The starting design was a nanobody (VHH) that sat with its CDR3 along a strand of its target, ribosomal protein L7Ae from Bacillaceae, while CDR1 and CDR2 reached the neighbouring loops and a helix. All structures here were computed, and each effect on binding reflects how a prediction model judged the interface, with nothing measured.

Target sequence: MTASFLSFLGLAARAGRVKTGDDTVLKEMRKGSLHLVIIASDASPNTQKKFRDKSSYYHVPMLIAKDRDSLGQAIGKHSRVIVGVTDKGFANKLISMLDD

Starting nanobody: QVQLVESVGGLVQPGDSLRLSCAASGPTYSLYFLAWFRQVPGKEREFVSHILFTGSTKYADSVEGRFTISRDSAKRTVYLQMNTLAPEDTAAYYCAANHLFYDMNTGRFIYDSWGQGTLVTVSS

Folding the sequences together gives this model.
Amino acid sequence: MTASFLSFLGLAARAGRVKTGDDTVLKEMRKGSLHLVIIASDASPNTQKKFRDKSSYYHVPMLIAKDRDSLGQAIGKHSRVIVGVTDKGFANKLISMLDD
Amino acid sequence: QVQLVESVGGLVQPGDSLRLSCAASGPTYSLYFLAWFRQVPGKEREFVSHILFTGSTKYADSVEGRFTISRDSAKRTVYLQMNTLAPEDTAAYYCAANHLFYDMNTGRFIYDSWGQGTLVTVSS
Repeated sequence: MTASFLSFLGLAARAGRVKTGDDTVLKEMRKGSLHLVIIASDASPNTQKKFRDKSSYYHVPMLIAKDRDSLGQAIGKHSRVIVGVTDKGFANKLISMLDD
Repeated sequence: QVQLVESVGGLVQPGDSLRLSCAASGPTYSLYFLAWFRQVPGKEREFVSHILFTGSTKYADSVEGRFTISRDSAKRTVYLQMNTLAPEDTAAYYCAANHLFYDMNTGRFIYDSWGQGTLVTVSS
């Protein structure tokens, strides 16, 4: 993840537009409130497959981040395996940063 | 899940134009990440262009300025307008879709749906 991507993800978290945790993120995804999901590459194979399947079903873009410590630090937390972005504007901007 | 069907390609002369289309059926995620690739027999499949759901486009250096990718969301169709064709553009052209998946560790989009390919031949 680039420094600008991580900084902007942190901004989204401070704006209250980020959710974490398996059940919380899946709930947002099912109700149509999730616009990007980010999974740490060191998440268990079962967790990665579950979120790949669910993100496909609910049409939510999915990113694989380096590891849980990098992902958690980006949002001002300890390690996090799963982060969801609940605002379309923030999600679209984050995705646009991938196309450099 | 997504099914992709390319239009019939063709045989054209150098300098001609050709427009390819690719119709998507199935889940609407096909609107997120759509791409064209091409392959000369005996060589690896190479990236040509993509269009993201945001409208952002990217082109391989070899086609930039000559090819234009676009989409029609209502028709669930992606297009490749190919202008100023040269014999080097002769290849099988594949459309691809990605509902998902950018791996930040490798810097690569992962395309999970592919068309069967359509041949474009530019005669010499």

Residues are numbered sequentially along each chain, without an antibody numbering scheme. In CDR3, the binder's Y102 made backbone hydrogen bonds to target M62 and I64, and its M104 made another to I64. Around this pairing, binder F101 lay against target R52, M62 and I64, and the M104 side chain reached target M1 and F5. To either side, Y29 and Y32 of CDR1 met target H59, while H50 and S56 of CDR2 hydrogen-bonded to target D99.

The first mutant was Y102A, at a CDR3 tyrosine that rested against target L63 and L98 as well as pairing with the strand. The replacement was predicted to be tolerated, and the starting design remained the running best. Alanine kept the backbone bonds to target M62 and I64, and binder M104 picked up the contact with L98. This suggested that the position contributed mainly through its backbone, with a neighbour able to cover for the missing ring.

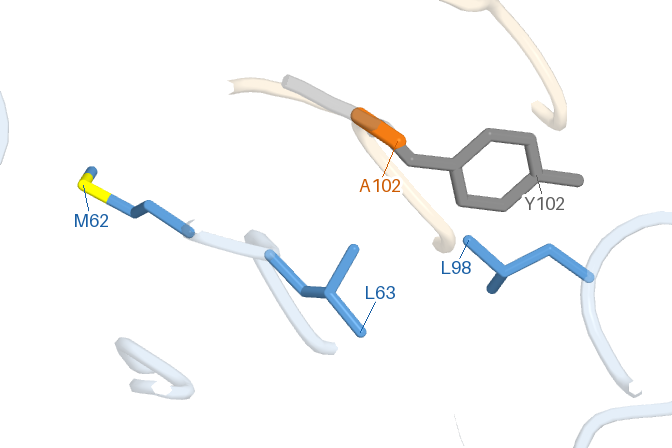
Y102A beside target M62, L63 and L98, with the old side chain in gray, the new one in orange and target residues in blue. The close-ups each come from a single predicted structure, whose polar contacts are dashed; only those that persist from model to model count as bonds in the text.

H50K and M104V were tried together. H50 in CDR2 had hydrogen-bonded to target D99, and M104 in CDR3 had touched target M1, F5 and I64. This mutant was a poorer predicted binder and was dropped. The model could not place it reliably. A short, branched valine may have lacked the reach of methionine, or a flexible lysine may have failed to reproduce the histidine's bond, but the two effects could not be separated.

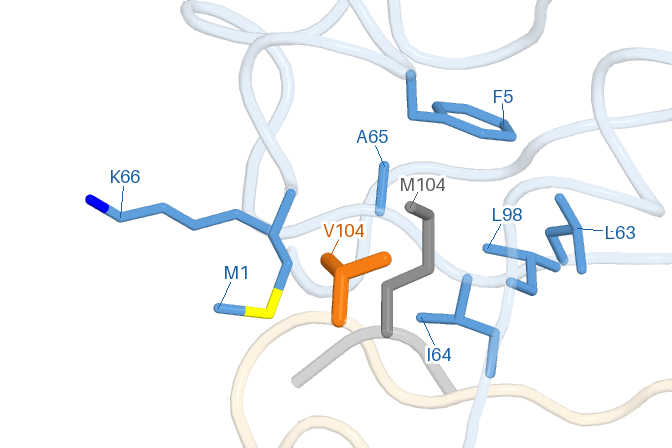
M104V, shown with target residues including M1, F5, I64 and L98.

F109Y added a hydroxyl to a CDR3 ring that had no consistent contact with the target. The mutant scored above the starting design and became the running best. The tyrosine made no stable contact in this structure either, so the contacts did not explain the gain, although target D99 lay nearby as a possible partner for the hydroxyl.

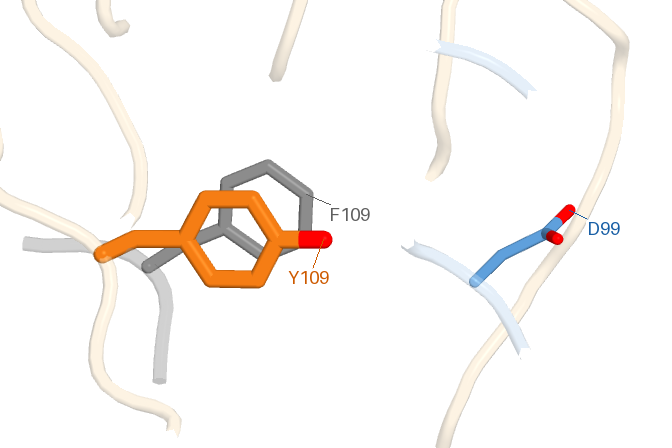
F109Y and target D99.

The next mutant combined L31Y in CDR1 with F101L in CDR3. In the running best, L31 had no regular partner and F101 rested only on target M62. The pair was predicted to improve binding, and both replacements were carried forward. L101 fitted against target R52, M62 and I64. Binder Y31 and T28 met target H59 as binder Y29 let go of it, and binder H99 gained a hydrogen bond to target S55. Leucine may have settled more easily beside the strand, and tyrosine offered the histidine an aromatic face, but neither was tested alone.

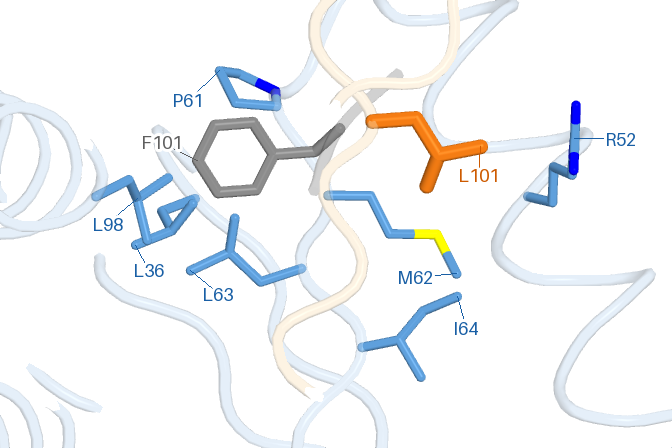
F101L among target residues including R52, M62 and I64.

F33Y, L52Y, L100E and L101W then altered all three CDRs at once. F33 had no lasting target contact, and L52 only grazed target D99. L100 lay on target P61 and shared a backbone bond with M62, while L101 touched target R52, M62 and I64. By the model, this mutant was far less likely to bind, and it was discarded. It had no dependable docked structure. Putting a charge in the nonpolar site of L100 or crowding the strand with tryptophan were plausible causes, though any of the four could have contributed.

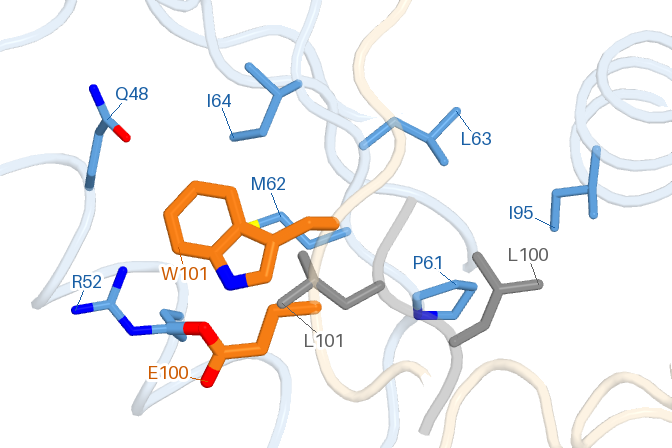
L101W and L100E with target R52, I95 and the stretch from P61 to I64.

Another mutant carried T28L, Y31F, L100K and Y109F. T28 and Y31 had both touched target H59, L100 had sat at target P61 and M62, and Y109 by now hydrogen-bonded to target D99. The combination was predicted to be severely damaging, so the running best stood. Its placement on the target was too uncertain for contacts to be read. Lysine brought a charge to a nonpolar spot and phenylalanine lacked the hydroxyl for D99, either of which might have mattered.

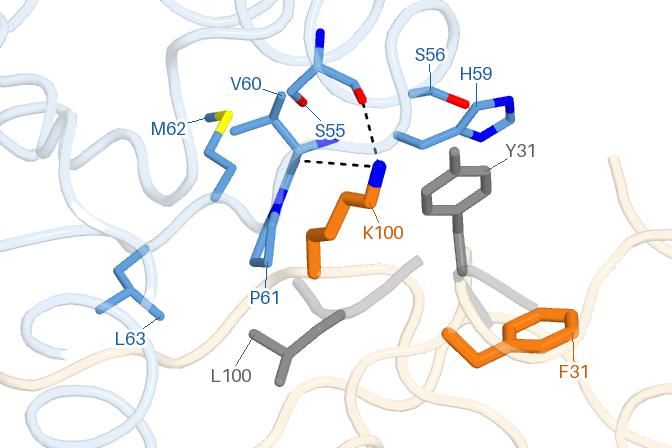
L100K and Y31F near target residues including H59, P61 and M62.

H99N replaced a CDR3 histidine that hydrogen-bonded to S55 and leaned on S55 and S56 in a target helix. It scored below the running best and was not kept. Asparagine only brushed those residues and the target stretch from H59 to M62. In this background, the smaller side chain apparently gave up the hold on the helix without finding a firm substitute.

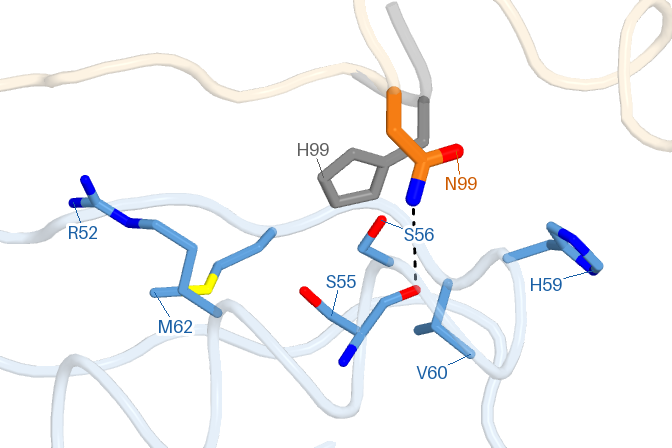
H99N with target residues including S55, S56 and H59.

L100W enlarged the CDR3 leucine that lay on target P61 and paired with the backbone of M62. The replacement was predicted to impair binding, and leucine stayed. Tryptophan kept both contacts and also reached target I95, but binder H99 lost its hydrogen bond to target S55. The bulky ring may have shifted the adjacent residue, costing more than the added contact returned.

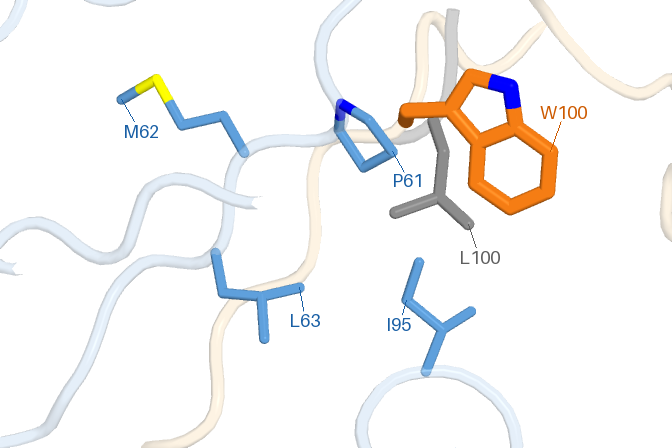
L100W beside target P61, M62, L63 and I95.

Y109N exchanged the CDR3 tyrosine bonded to target D99 for a small polar residue. The result was a much poorer predicted binder, and it was set aside. The model found no convincing way to dock it. Asparagine can also donate hydrogen bonds, so the loss suggested a need for the ring's reach or bulk, perhaps to support the shape of CDR3.

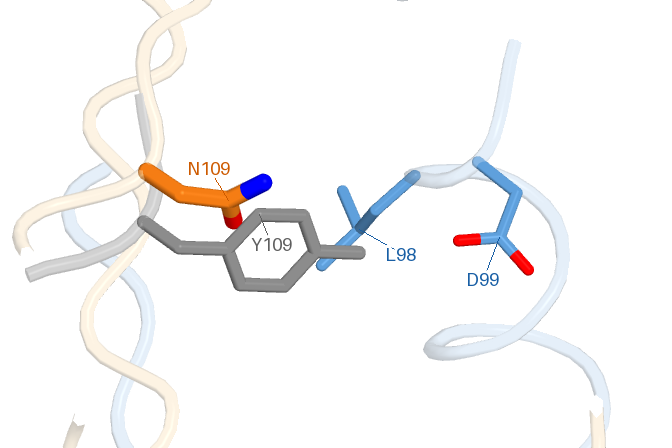
Y109N with target L98 and D99.

In CDR2, F53H replaced a phenylalanine that only skimmed target P61 and N92. This was predicted to be advantageous, and the mutant became the running best. Histidine hydrogen-bonded to target N92 and lay against I95. A smaller ring with polar nitrogens probably suited this helix surface, where an amide sits next to a hydrophobic side chain.

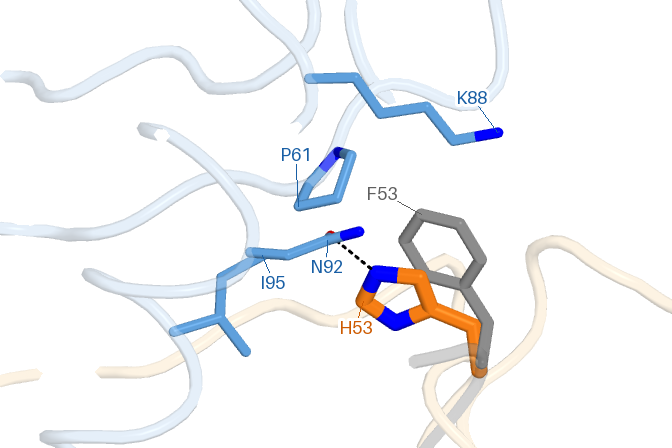
F53H among target P61, K88, N92 and I95.

T28D, T54I, S56L and M104F came as a group. T28 in CDR1 had touched target H59. In CDR2, T54 had touched target N92, and S56 no longer had a steady partner. M104 in CDR3 had rested on target F5, L63, I64 and A65. The mutant was a better predicted binder, and all four replacements were kept. D28 added a hydrogen bond to target H59, I54 spread over target N92, I95 and S96, and L56 met S96. F104 retained the backbone bond to target I64 and extended to M1 and L98, while binder Y109 settled against target L98 and D99. Broader nonpolar coverage was a likely reason, although no single replacement could be credited.

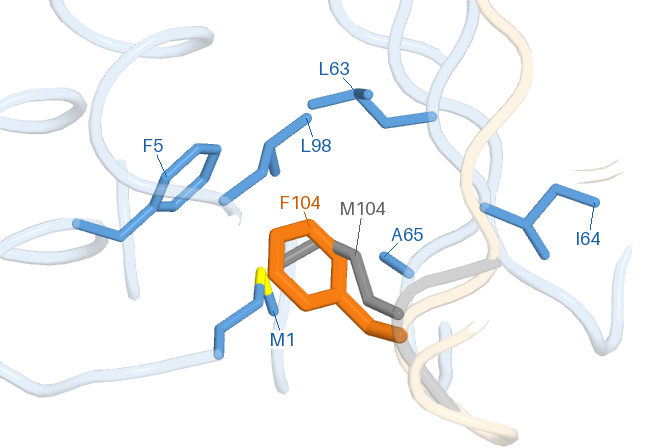
M104F with target M1, F5, L63, I64, A65 and L98.

Y102F and Y109R changed two CDR3 tyrosines. Both had touched target L98, with Y102 also paired to the backbone of target M62 and I64, and Y109 bonded to target D99. This mutant scored far below the running best and was dropped. R109 formed a salt bridge with D99 but left L98, and F102 lost the backbone bond to M62. Since position 102 had earlier tolerated alanine, loss of the ring at 109 was the likelier cause, though it was not isolated here.

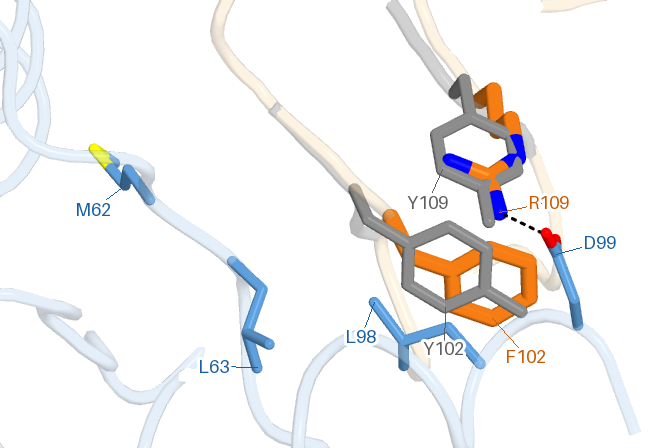
Y102F and Y109R beside target M62, L63, L98 and D99.

D28S was paired with Y109V, replacing the CDR1 aspartate bonded to target H59 and the tyrosine that held target L98 and D99. Together they were predicted to impair binding greatly, and neither was kept. Serine hardly reached H59, valine had no stable contact, and binder Y31 and H99 lost their respective links to target H59 and S55, a ring contact and a hydrogen bond. Shortening both side chains seemed to loosen both flanks of the interface.

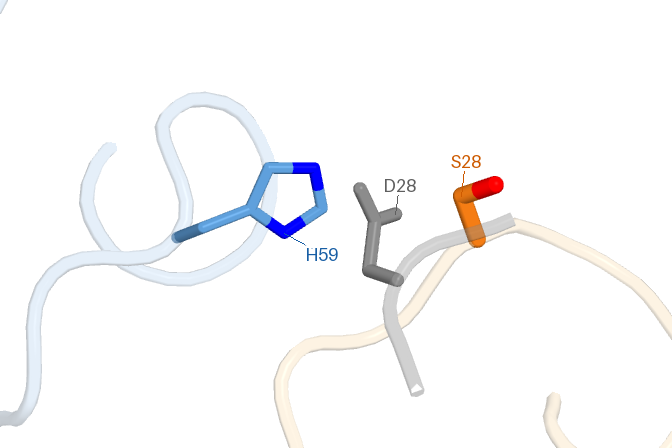
D28S near target H59, with the old binder laid onto the new pose.

L56R and L100F followed. L56 in CDR2 had touched target S96, and L100 in CDR3 still sat at target P61 and M62. The model made this mutant much less likely to bind, leaving the running best unchanged. R56 hydrogen-bonded to the backbone of S96 and F100 additionally reached target I95 and L98, but binder H53 and I54 both lost touch with I95. As with tryptophan, a ring at 100 may have displaced other contacts, though the arginine could have shared the blame.

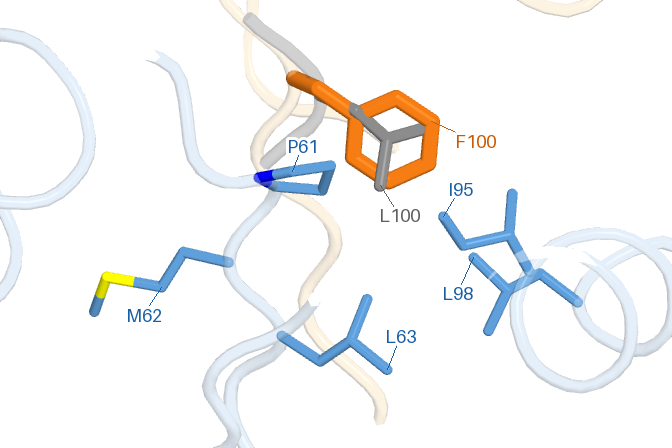
L100F with target P61, M62, L63, I95 and L98.

H99N was tried again on the newer running best, where the histidine still bonded to target S55 and touched target S56. This time it was predicted to be tolerated, with no clear gain, so histidine was retained. Asparagine hydrogen-bonded to the backbone of target S55 and V60 and lay against H59. These bonds, absent in the earlier attempt, probably made up for the lost ring, suggesting that the effect depended on the rest of the binder.

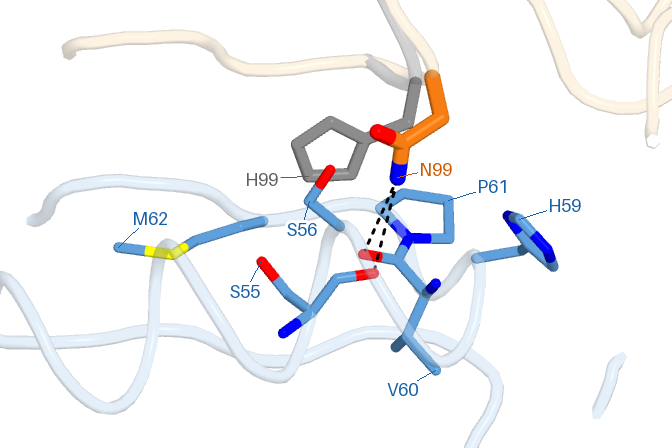
H99N with target residues including S55, H59 and V60.

F33T put a small polar residue in place of a CDR1 phenylalanine that had no persistent target contact. The mutant was a far better predicted binder and took over as the running best. Threonine did not engage the target either, but binder D112 gained a salt bridge with target R52, while binder H53 lost contact with target I95. The effect was presumably indirect, perhaps because removing the ring let CDR3 settle differently, and the contacts alone did not account for its size.

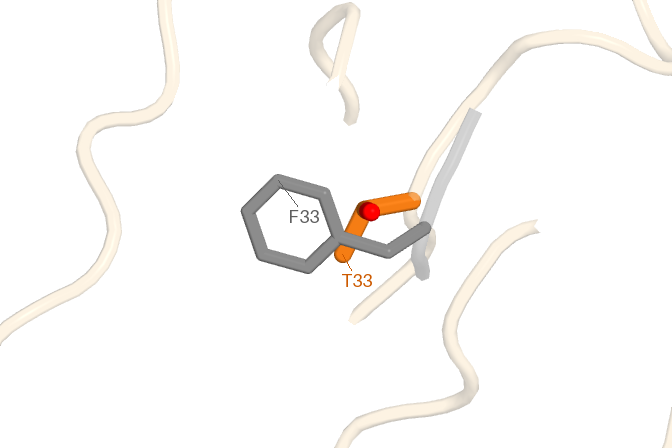
F33T, with no target residue close enough to be drawn.

D103N and D112S removed two negative charges from CDR3. D103 had rested on target I64, and D112 had formed the salt bridge with target R52. The mutant scored about level with the running best and was not adopted. N103 kept the I64 contact, S112 had no regular partner, and binder Y102 regained target L63. The salt bridge therefore appeared dispensable, which made it an unlikely explanation for the gain from F33T.

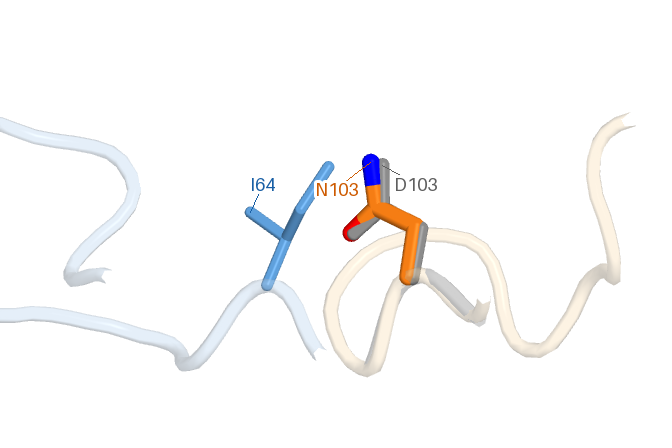
D103N beside target I64.

The best design overall carried T28D, L31Y, F33T, F53H, T54I, S56L, F101L, M104F and F109Y. It was a far better predicted binder than the starting nanobody, and its interface was modelled with confidence.

Final nanobody: QVQLVESVGGLVQPGDSLRLSCAASGPDYSYYTLAWFRQVPGKEREFVSHILHIGLTKYADSVEGRFTISRDSAKRTVYLQMNTLAPEDTAAYYCAANHLLYDFNTGRYIYDSWGQGTLVTVSS

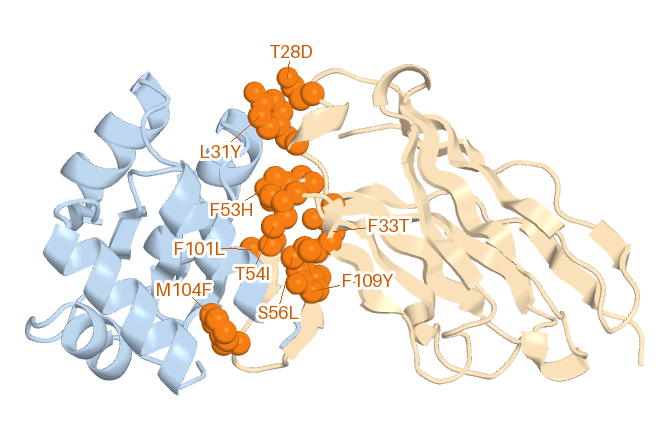
The whole final complex, with the target in pale blue, the binder in pale orange and side chains that differ from the start as orange spheres.

The predictions favored a binder whose CDR3 paired with the backbone of target M62 and I64 through positions 100, 102 and 104, and covered the surrounding surface with nonpolar side chains. That meant leucine at 100 and, on the evidence of grouped replacements, leucine at 101 and phenylalanine at 104. The side chain at 102 and the charges at 103 and 112 seemed to matter little. Single replacements supported tyrosine at 109, facing target L98 and D99, histidine at 53 near target N92, and threonine at 33, away from direct contact. Histidine at 99 was the more dependable choice beside target S55. On the flanks, the favored combinations placed binder D28 and Y31 against target H59, and the aliphatic I54 and L56 against target I95 and S96.

The model disfavored tryptophan at binder position 100 and asparagine at 109. Combinations with a charge or phenylalanine at 100, arginine or valine at 109, or valine at 104 also fared badly, making these the choices to avoid, with less certainty about which replacement was responsible.